# Fitting an antibody Fv to a DUF4160 protein

A surface that mixes exposed rings with charged side chains poses an awkward problem: a binder has to cover the greasy parts without stranding the charges away from water. The target here, a DUF4160 domain-containing protein from Campylobacterales, offered such a site. Its strands carried tyrosines, histidines and basic residues, and its loops included an acidic stretch.

Target sequence (possibly one domain of the protein): MNLPTVLRVDGFRFFFFSDEHLPIHIHVEKGDGYMRVELETFKVTKKYKLSTNDEKKILALIEEHQHELMGAWHEYFNC

Starting Fv: VH: EVQLLESGGGLVQPGGSLRLSCAASGFTFSDYDMNWVRQAPGKGLEWVSSINSYDGRTYYADSVKGRFTISRDNSKNTLYLQMNSLRAEDTAVYYCAGDYGDLGMDVWGQGTTVTVSS VL: DIQMTQSPSSLSASVGDRVTITCRSSQRISPGLNWYQQKPGKAPKLLIFVARFLQSGVPSRFRGSGSETDFTLTISGLQPEDSATYYCQQSYSSLYTFGGGTKVEIK

Structure prediction before any mutation:
Amino acid sequence: MNLPTVLRVDGFRFFFFSDEHLPIHIHVEKGDGYMRVELETFKVTKKYKLSTNDEKKILALIEEHQHELMGAWHEYFNC
Amino acid sequence: EVQLLESGGGLVQPGGSLRLSCAASGFTFSDYDMNWVRQAPGKGLEWVSSINSYDGRTYYADSVKGRFTISRDNSKNTLYLQMNSLRAEDTAVYYCAGDYGDLGMDVWGQGTTVTVSS
Amino acid sequence: DIQMTQSPSSLSASVGDRVTITCRSSQRISPGLNWYQQKPGKAPKLLIFVARFLQSGVPSRFRGSGSETDFTLTISGLQPEDSATYYCQQSYSSLYTFGGGTKVEIK
Repeated sequence: MNLPTVLRVDGFRFFFFSDEHLPIHIHVEKGDGYMRVELETFKVTKKYKLSTNDEKKILALIEEHQHELMGAWHEYFNC
Repeated sequence: EVQLLESGGGLVQPGGSLRLSCAASGFTFSDYDMNWVRQAPGKGLEWVSSINSYDGRTYYADSVKGRFTISRDNSKNTLYLQMNSLRAEDTAVYYCAGDYGDLGMDVWGQGTTVTVSS
Repeated sequence: DIQMTQSPSSLSASVGDRVTITCRSSQRISPGLNWYQQKPGKAPKLLIFVARFLQSGVPSRFRGSGSETDFTLTISGLQPEDSATYYCQQSYSSLYTFGGGTKVEIK
């Protein structure tokens, strides 16, 4: 069973892996592009084939939806 | 630039102990989950152990659980593997490898050789 | 433990060929699957992460695909420097496992 998408906005797909390590983070994909962001700090830990504009949009979306994303993480991982 | 350098390998008798070290430079060591991966002569890769960068939680392959202990000292940018009760099947090249966020081990050392034999 | 079954164990191909290597997991791991290249006497090198994304500096002739339990690494237009052993590895679980490896030789 694939992990469910947590959020889809502006062509970005936000999702979790099954067994997540701390710190709390989210995976983001758009087309062939990928980004990983720590949800508490907004630290970008990986970026691949995404423009600076895409990165800015992703970080803005994460900030806007932070409570929703953090809540989904805790619900999914029971912590 | 980015480097991991393993040391402490050698020849040891069965039942003996050995401590491996891995010195890191050129990147923020404290941000990386660290791993030991071994490769027996002519064989494939085997993951041995990991230590999480955030909470220090440790994980072990069943083949080494109870005998090996992974640890890290972020102030020294160094990863360790304490190997006790060594067996012939522990003979391998031991690699130190860094992984940022379960996205694969993207930093590797060149390995240190451990030989367990009478 | 999640078992990773990799096939074939070895193959021989010519420069310019399309080569496909498969990796099958004992349970669903999508998308937590990575691919590595290892040349004799060298440490492994990460090629593909999250099943399909190329690591920085990896040539575009490498492609990862697949989902659920079945994954492939494809080399389109094999080059002499691609002679190596390739490993899949799951990072879905905190207890990582590698496939048995696929040795690729140039004819």

All structures and binding outcomes here came from computation, not experiment. Residues are numbered sequentially along each chain, not by an antibody scheme.

In the starting model, CDR-H3 and CDR-L2 gathered around the target's Tyr34, while CDR-H2 and CDR-L3 met its loop from Ser18 to Pro23. Each trial was compared with the parent sequence, meaning the best design up to that point.

## Trial 1: Light-chain Ser30 to Thr and Phe53 to Tyr

Ser30 in CDR-L1 had no consistent target contact, while Phe53 in CDR-L2 lay against the target's Asp32, Tyr34 and Tyr48. The predicted effect on binding was neutral, and the parent sequence stayed. Thr30 grazed Leu3, Phe17 and Ser18, and Tyr53 kept both tyrosine contacts but lost Asp32. The added hydroxyl at 53 found no evident partner.

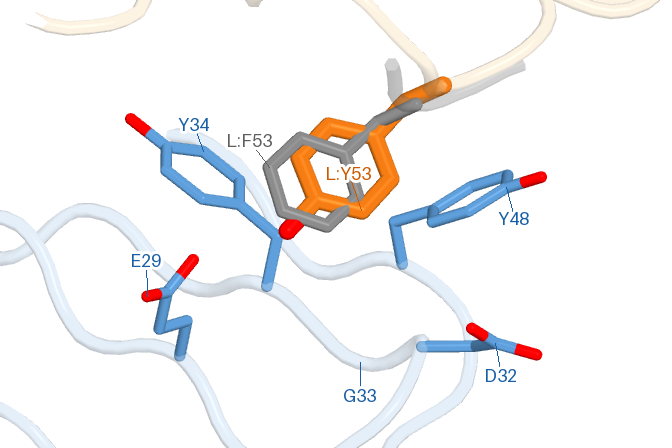
Light-chain Phe53 (old side chain, gray) to Tyr (new, orange), with target residues in blue, including Asp32, Tyr34 and Tyr48. Dashes in these pictures mark polar contacts in a single prediction; the description keeps to bonds found in a majority of the models.

## Trial 2: Heavy-chain Tyr54 to Thr

Tyr54 in CDR-H2 rested on the target's Leu22 and Pro23. Threonine was predicted to be unfavorable and was dropped. It could not be placed reliably, so its contacts were unknown. Aromatic rings stack well against proline, and a short side chain probably could not replace that surface.

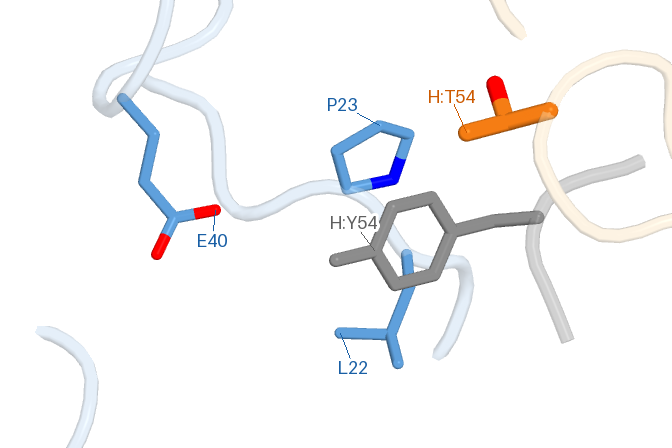
Heavy-chain Tyr54 to Thr, with target Leu22, Pro23 and Glu40.

## Trial 3: Light-chain Ser93 to Arg

Ser93 in CDR-L3 only brushed the target's Asp19. Arginine gave a better predicted binder, which became the parent sequence.

Arg93 itself still just grazed Asp19, but contacts appeared elsewhere. Heavy-chain Asp102 met the target's Phe17, light-chain Arg28 met Asn2, and light-chain Tyr92 hydrogen-bonded to the Met1 backbone. A positive charge plausibly suited the acidic loop, although this model showed no salt bridge from Arg93.

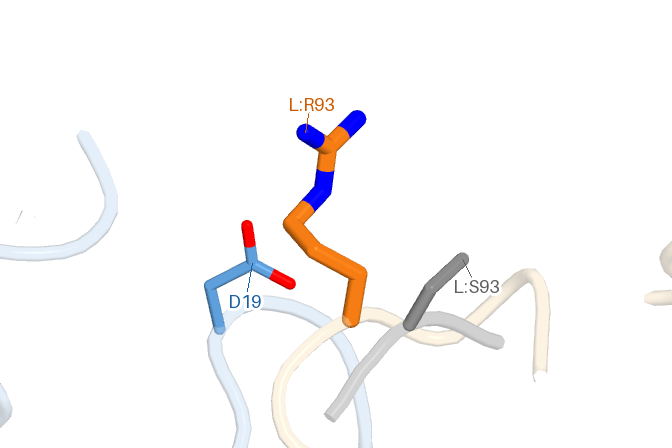
Light-chain Ser93 to Arg, with target Asp19.

## Trial 4: Light-chain Ser94 to Asp

Ser94, next along CDR-L3, touched and hydrogen-bonded to the target's Glu20. The computed effect of aspartate was detrimental, so serine stayed. The model gave no trustworthy placement, but repulsion was a likely cause, since the change put a carboxylate beside Asp19 and Glu20.

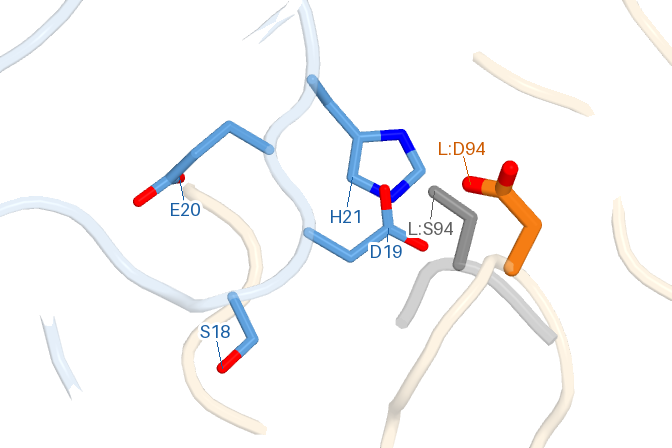
Light-chain Ser94 to Asp, with target Ser18, Asp19, Glu20 and His21.

## Trial 5: Light-chain Leu54 to Phe

Leu54 in CDR-L2 made only glancing contact with the target's Tyr48. Phenylalanine was unfavorable in the prediction and was not kept. The new ring did settle against Tyr48, so the contacts did not explain the loss.

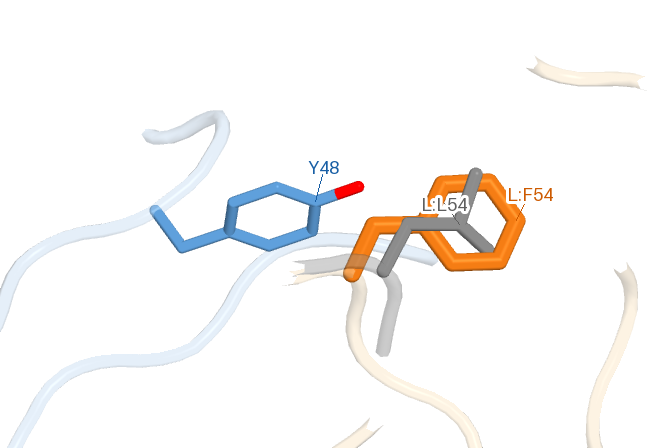
Light-chain Leu54 to Phe, with target Tyr48.

## Trial 6: Heavy-chain Tyr54 to Ile

Isoleucine replaced the ring covering the target's Leu22 and Pro23. The result was a much worse predicted binder, and it was discarded. Ile54 had no dependable modelled position. The loss suggested that hydrophobicity alone could not stand in for a broad, flat face.

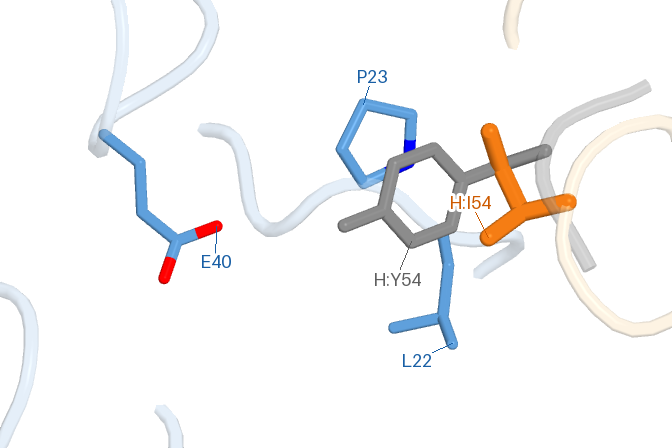
Heavy-chain Tyr54 to Ile, with target Leu22, Pro23 and Glu40.

## Trial 7: Heavy-chain Tyr54 to Gln and light-chain Phe49 to Leu

Tyr54 sat on the target's Leu22 and Pro23, and framework residue Phe49 lay against Tyr34, Lys46 and Tyr48. The predicted effect was strongly detrimental, leaving the parent sequence in place. Neither new side chain could be located with confidence. Both changes removed an aromatic ring, and either or both could have been responsible.

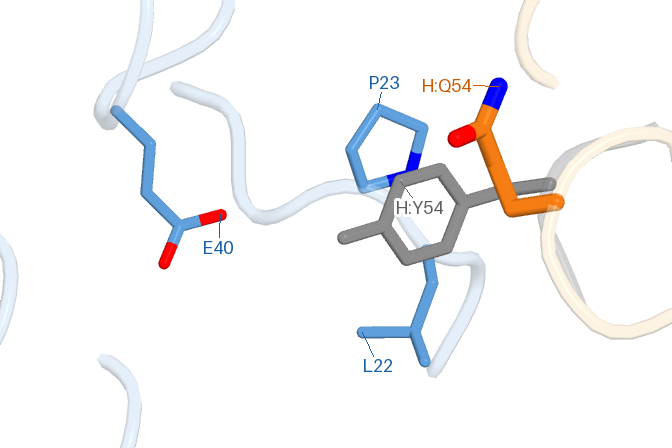
Heavy-chain Tyr54 to Gln, with target Leu22, Pro23 and Glu40.

## Trial 8: Heavy-chain Asp31 to Tyr

Asp31 in CDR-H1 formed a salt bridge with the target's Lys43. Tyrosine was computed to be unfavorable and was rejected.

Tyr31 leaned on Lys43 and hydrogen-bonded to it, and heavy-chain Asp33 gained a hydrogen bond to His21. However, light-chain Arg28 lost Asn2, and light-chain Tyr92 lost its bond to Met1. A neutral hydroxyl was probably a poorer partner for an exposed lysine than a carboxylate.

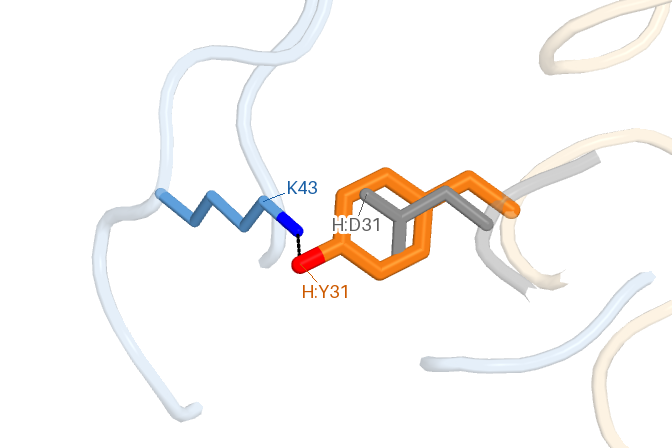
Heavy-chain Asp31 to Tyr, with target Lys43.

## Trial 9: Light-chain Arg93 to Val

Arg93 lay at the edge of contact with the target's Asp19. Valine made a worse predicted binder, so arginine remained. The placement of Val93 was uncertain, but the result fitted the idea that a long, positive side chain helped here even without close contact.

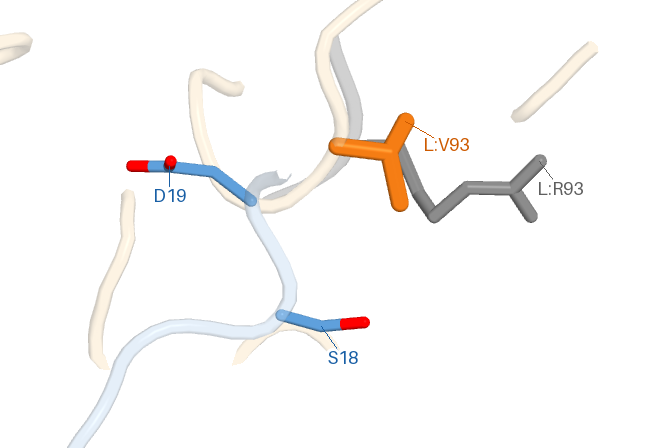
Light-chain Arg93 to Val, with target Ser18 and Asp19.

## Trial 10: Light-chain Arg28 to Asn and Leu54 to Glu

Arg28 in CDR-L1 rested against the target's Asn2, and Leu54 skimmed Tyr48. Together the changes were neutral for predicted binding, and neither was adopted. Asn28 touched Met1 instead, while Glu54 lay against Tyr48 and hydrogen-bonded to it. Both positions may have been tolerant, or a gain at one may have offset a loss at the other.

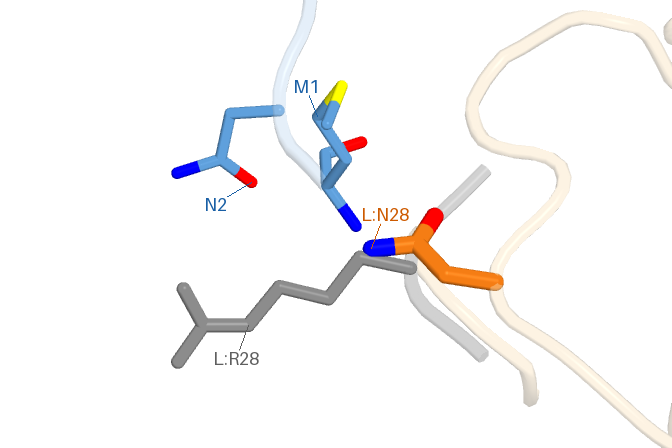
Light-chain Arg28 to Asn, with target Met1 and Asn2.

## Trial 11: Heavy-chain Tyr54 to Leu

Leucine took the place of the tyrosine lying over the target's Leu22 and Pro23. It was predicted to be highly unfavorable and was set aside. Its position was unresolved. Because leucine, unlike threonine and isoleucine, does not branch next to the backbone, the missing ring looked a likelier common cause than that branching.

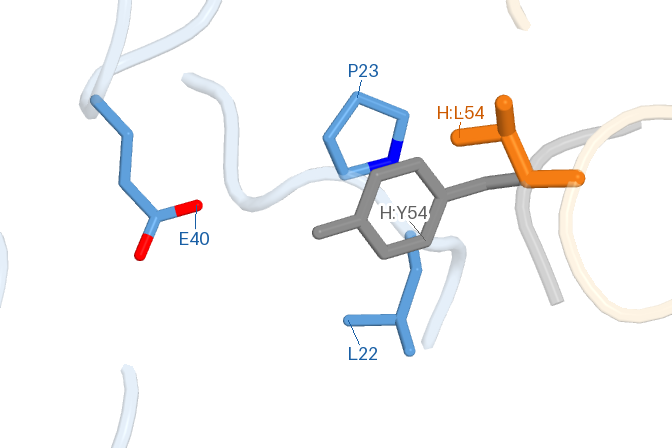
Heavy-chain Tyr54 to Leu, with target Leu22, Pro23 and Glu40.

## Trial 12: Heavy-chain Leu103 to Thr and light-chain Ser30 to Gly

Leu103 in CDR-H3 pressed against the target's Tyr34, Arg36 and Lys46, while Ser30 lightly touched Leu3. The pair gave a much better predicted binder and was carried into the parent sequence.

Thr103 kept Tyr34 and Lys46 but released Arg36, which also lost its hydrogen bond to the backbone of heavy-chain Gly101. Gly30 had no regular contact. Meanwhile, heavy-chain Asp102 gained a hydrogen bond to His25, light-chain Leu54 settled onto Tyr48, and light-chain Tyr92 reached Phe17.

Smaller side chains may have let the loops seat better, and threonine may have suited the charged surroundings more than leucine. Neither change was tested alone, so the credit could not be divided.

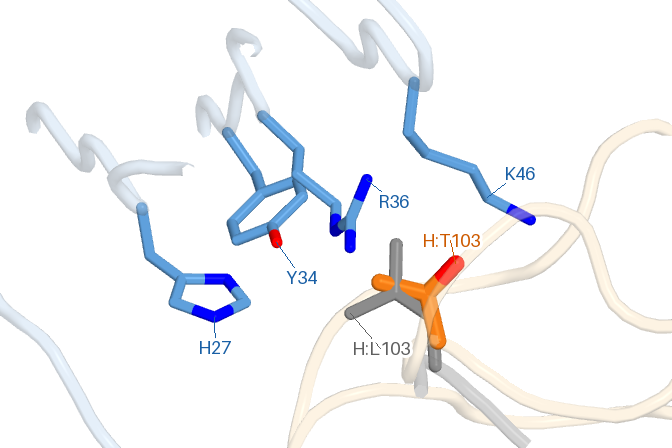
Heavy-chain Leu103 to Thr, with target His27, Tyr34, Arg36 and Lys46.

## Trial 13: Heavy-chain Tyr54 to Val and light-chain Arg93 to Ser

Tyr54 still covered the target's Leu22 and Pro23, and Arg93 now formed a salt bridge with Asp19 and lay along Glu20. The modelled effect was severely detrimental, and both changes were dropped.

Val54 retained contact with Leu22 and Pro23, but Ser93 hardly reached Asp19. Light-chain Tyr92 picked up Ser18, while light-chain Ser94 and Tyr96 lost their hydrogen bonds to Glu20 and His21, respectively. The acidic loop seemed less firmly held, though the missing ring could also have contributed.

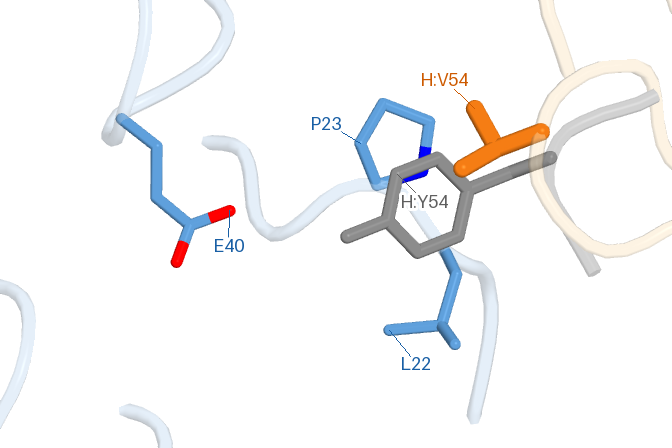
Heavy-chain Tyr54 to Val, with target Leu22, Pro23 and Glu40.

## Trial 14: Light-chain Ser94 to Arg

Ser94 was hydrogen-bonded to both the backbone and side chain of the target's Glu20. Arginine was predicted to be favorable and joined the parent sequence.

Arg94 kept a hydrogen bond to Glu20 through its own backbone and stretched across Glu20 and His21. Heavy-chain Asn52 lost its bond to the Leu22 backbone, and light-chain Phe49 lost Tyr48. Since aspartate had fared worse here, charge complementarity was a reasonable inference, even without a salt bridge from Arg94.

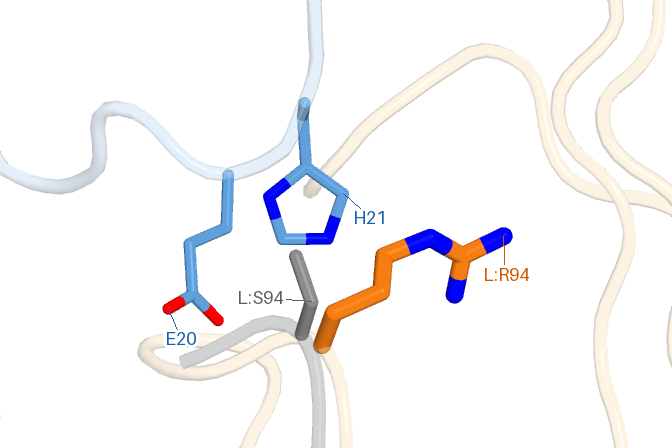
Light-chain Ser94 to Arg, with target Glu20 and His21.

## Trial 15: Heavy-chain Asn52 to Ser

Asn52 in CDR-H2 no longer held a stable contact with the target. Serine left predicted binding about the same and was not adopted. It made no lasting contact either, and heavy-chain Tyr100 lost its hydrogen bond to the target's Lys43. Position 52 apparently contributed little by this stage.

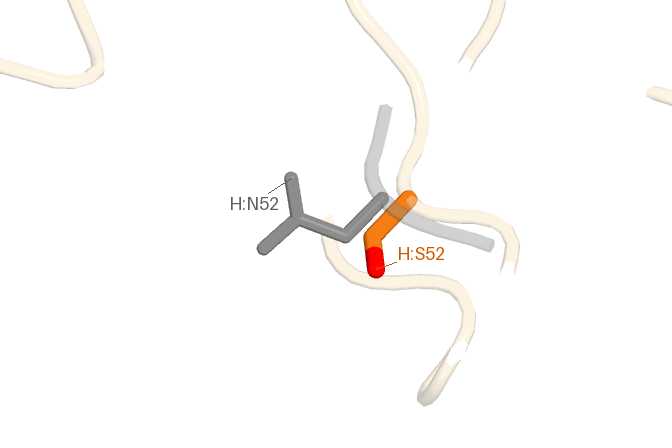
Heavy-chain Asn52 to Ser, with no target residue near enough to draw.

## Trial 16: Light-chain Arg28 to Lys and Phe53 to Leu

Arg28 hydrogen-bonded to the backbone of the target's Met1, and Phe53 spanned Glu29, Asp32, Gly33, Tyr34 and Tyr48. The computed effect was strongly detrimental, so the parent sequence stood.

Lys28 only brushed Met1, and Leu53 kept just the tyrosines. Light-chain Gln55 lost Lys46, and heavy-chain Asp102 lost Phe17 and His27. New contacts with Phe15, His21 and Leu22 evidently did not compensate. The smaller footprint at 53 was a plausible cause, but it was not isolated from the change at 28.

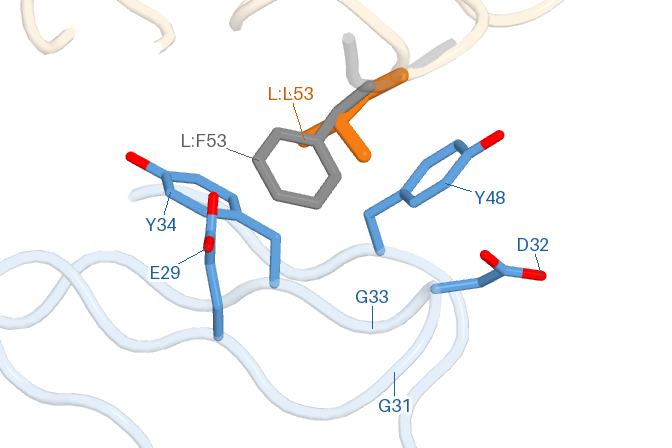
Light-chain Phe53 to Leu, with target residues including Glu29, Asp32, Tyr34 and Tyr48.

## Trial 17: Heavy-chain Tyr54 to Trp

Tryptophan replaced the tyrosine stacked on the target's Leu22 and Pro23. It had essentially no effect on predicted binding, so tyrosine stayed. Trp54 covered the same residues. As the only aromatic replacement tried here, and the only one to hold level, it supported the inference that this patch favored a flat ring.

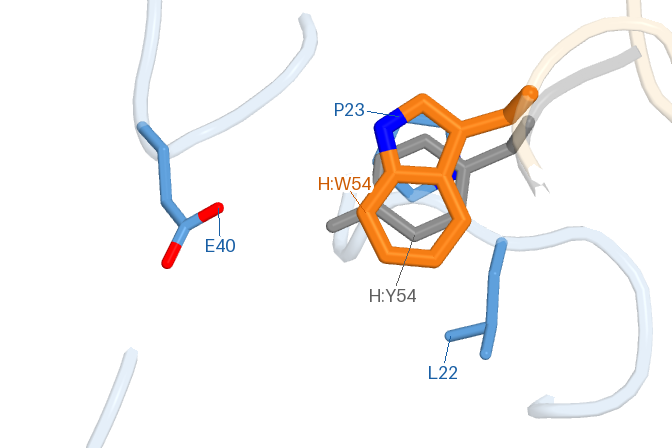
Heavy-chain Tyr54 to Trp, with target Leu22, Pro23 and Glu40.

## The resulting design

The best design came from trial 14 and carried heavy-chain Leu103 to Thr plus light-chain Ser30 to Gly, Ser93 to Arg and Ser94 to Arg. It was predicted to bind far better than the starting Fv, with moderate confidence in the modelled interface.

Final Fv: VH: EVQLLESGGGLVQPGGSLRLSCAASGFTFSDYDMNWVRQAPGKGLEWVSSINSYDGRTYYADSVKGRFTISRDNSKNTLYLQMNSLRAEDTAVYYCAGDYGDTGMDVWGQGTTVTVSS VL: DIQMTQSPSSLSASVGDRVTITCRSSQRIGPGLNWYQQKPGKAPKLLIFVARFLQSGVPSRFRGSGSETDFTLTISGLQPEDSATYYCQQSYRRLYTFGGGTKVEIK

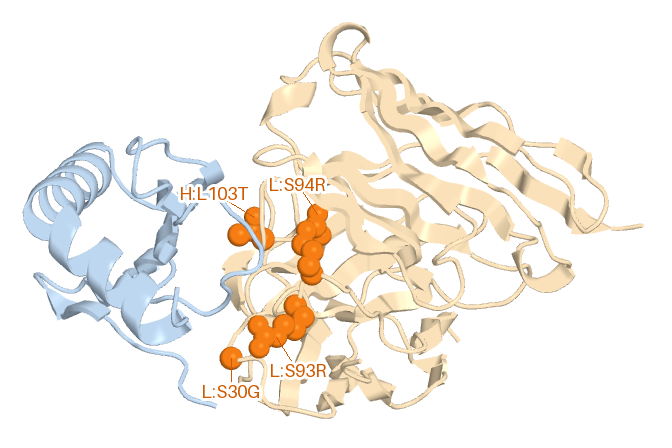
The final complex, with the target pale blue, the Fv pale orange and the changed side chains as orange spheres.

## What this target wants from a binder

The predictions favored matching charges: arginine at light-chain 93 and 94 beside the target's Asp19 and Glu20, and aspartate at heavy-chain 31 opposite Lys43. Light-chain Arg52 also paired with Glu29 and Asp32, and heavy-chain Asp102 with Arg36, His25 and His27, although neither was varied.

They also favored rings on the exposed packing surfaces. Heavy-chain 54 did best with tyrosine or tryptophan over Leu22 and Pro23. Light-chain 49 and 53 appeared to suit aromatics near Tyr34, but that evidence came from paired changes, as did the preference for smaller residues at heavy-chain 103 and light-chain 30.

The predictions argued against an acid at light-chain 94, a short neutral residue at light-chain 93, a nonaromatic residue at heavy-chain 54, and trading the Lys43 salt bridge for a tyrosine contact. Extra packing alone was no guide either, as phenylalanine at light-chain 54 touched more of the target yet lowered predicted binding.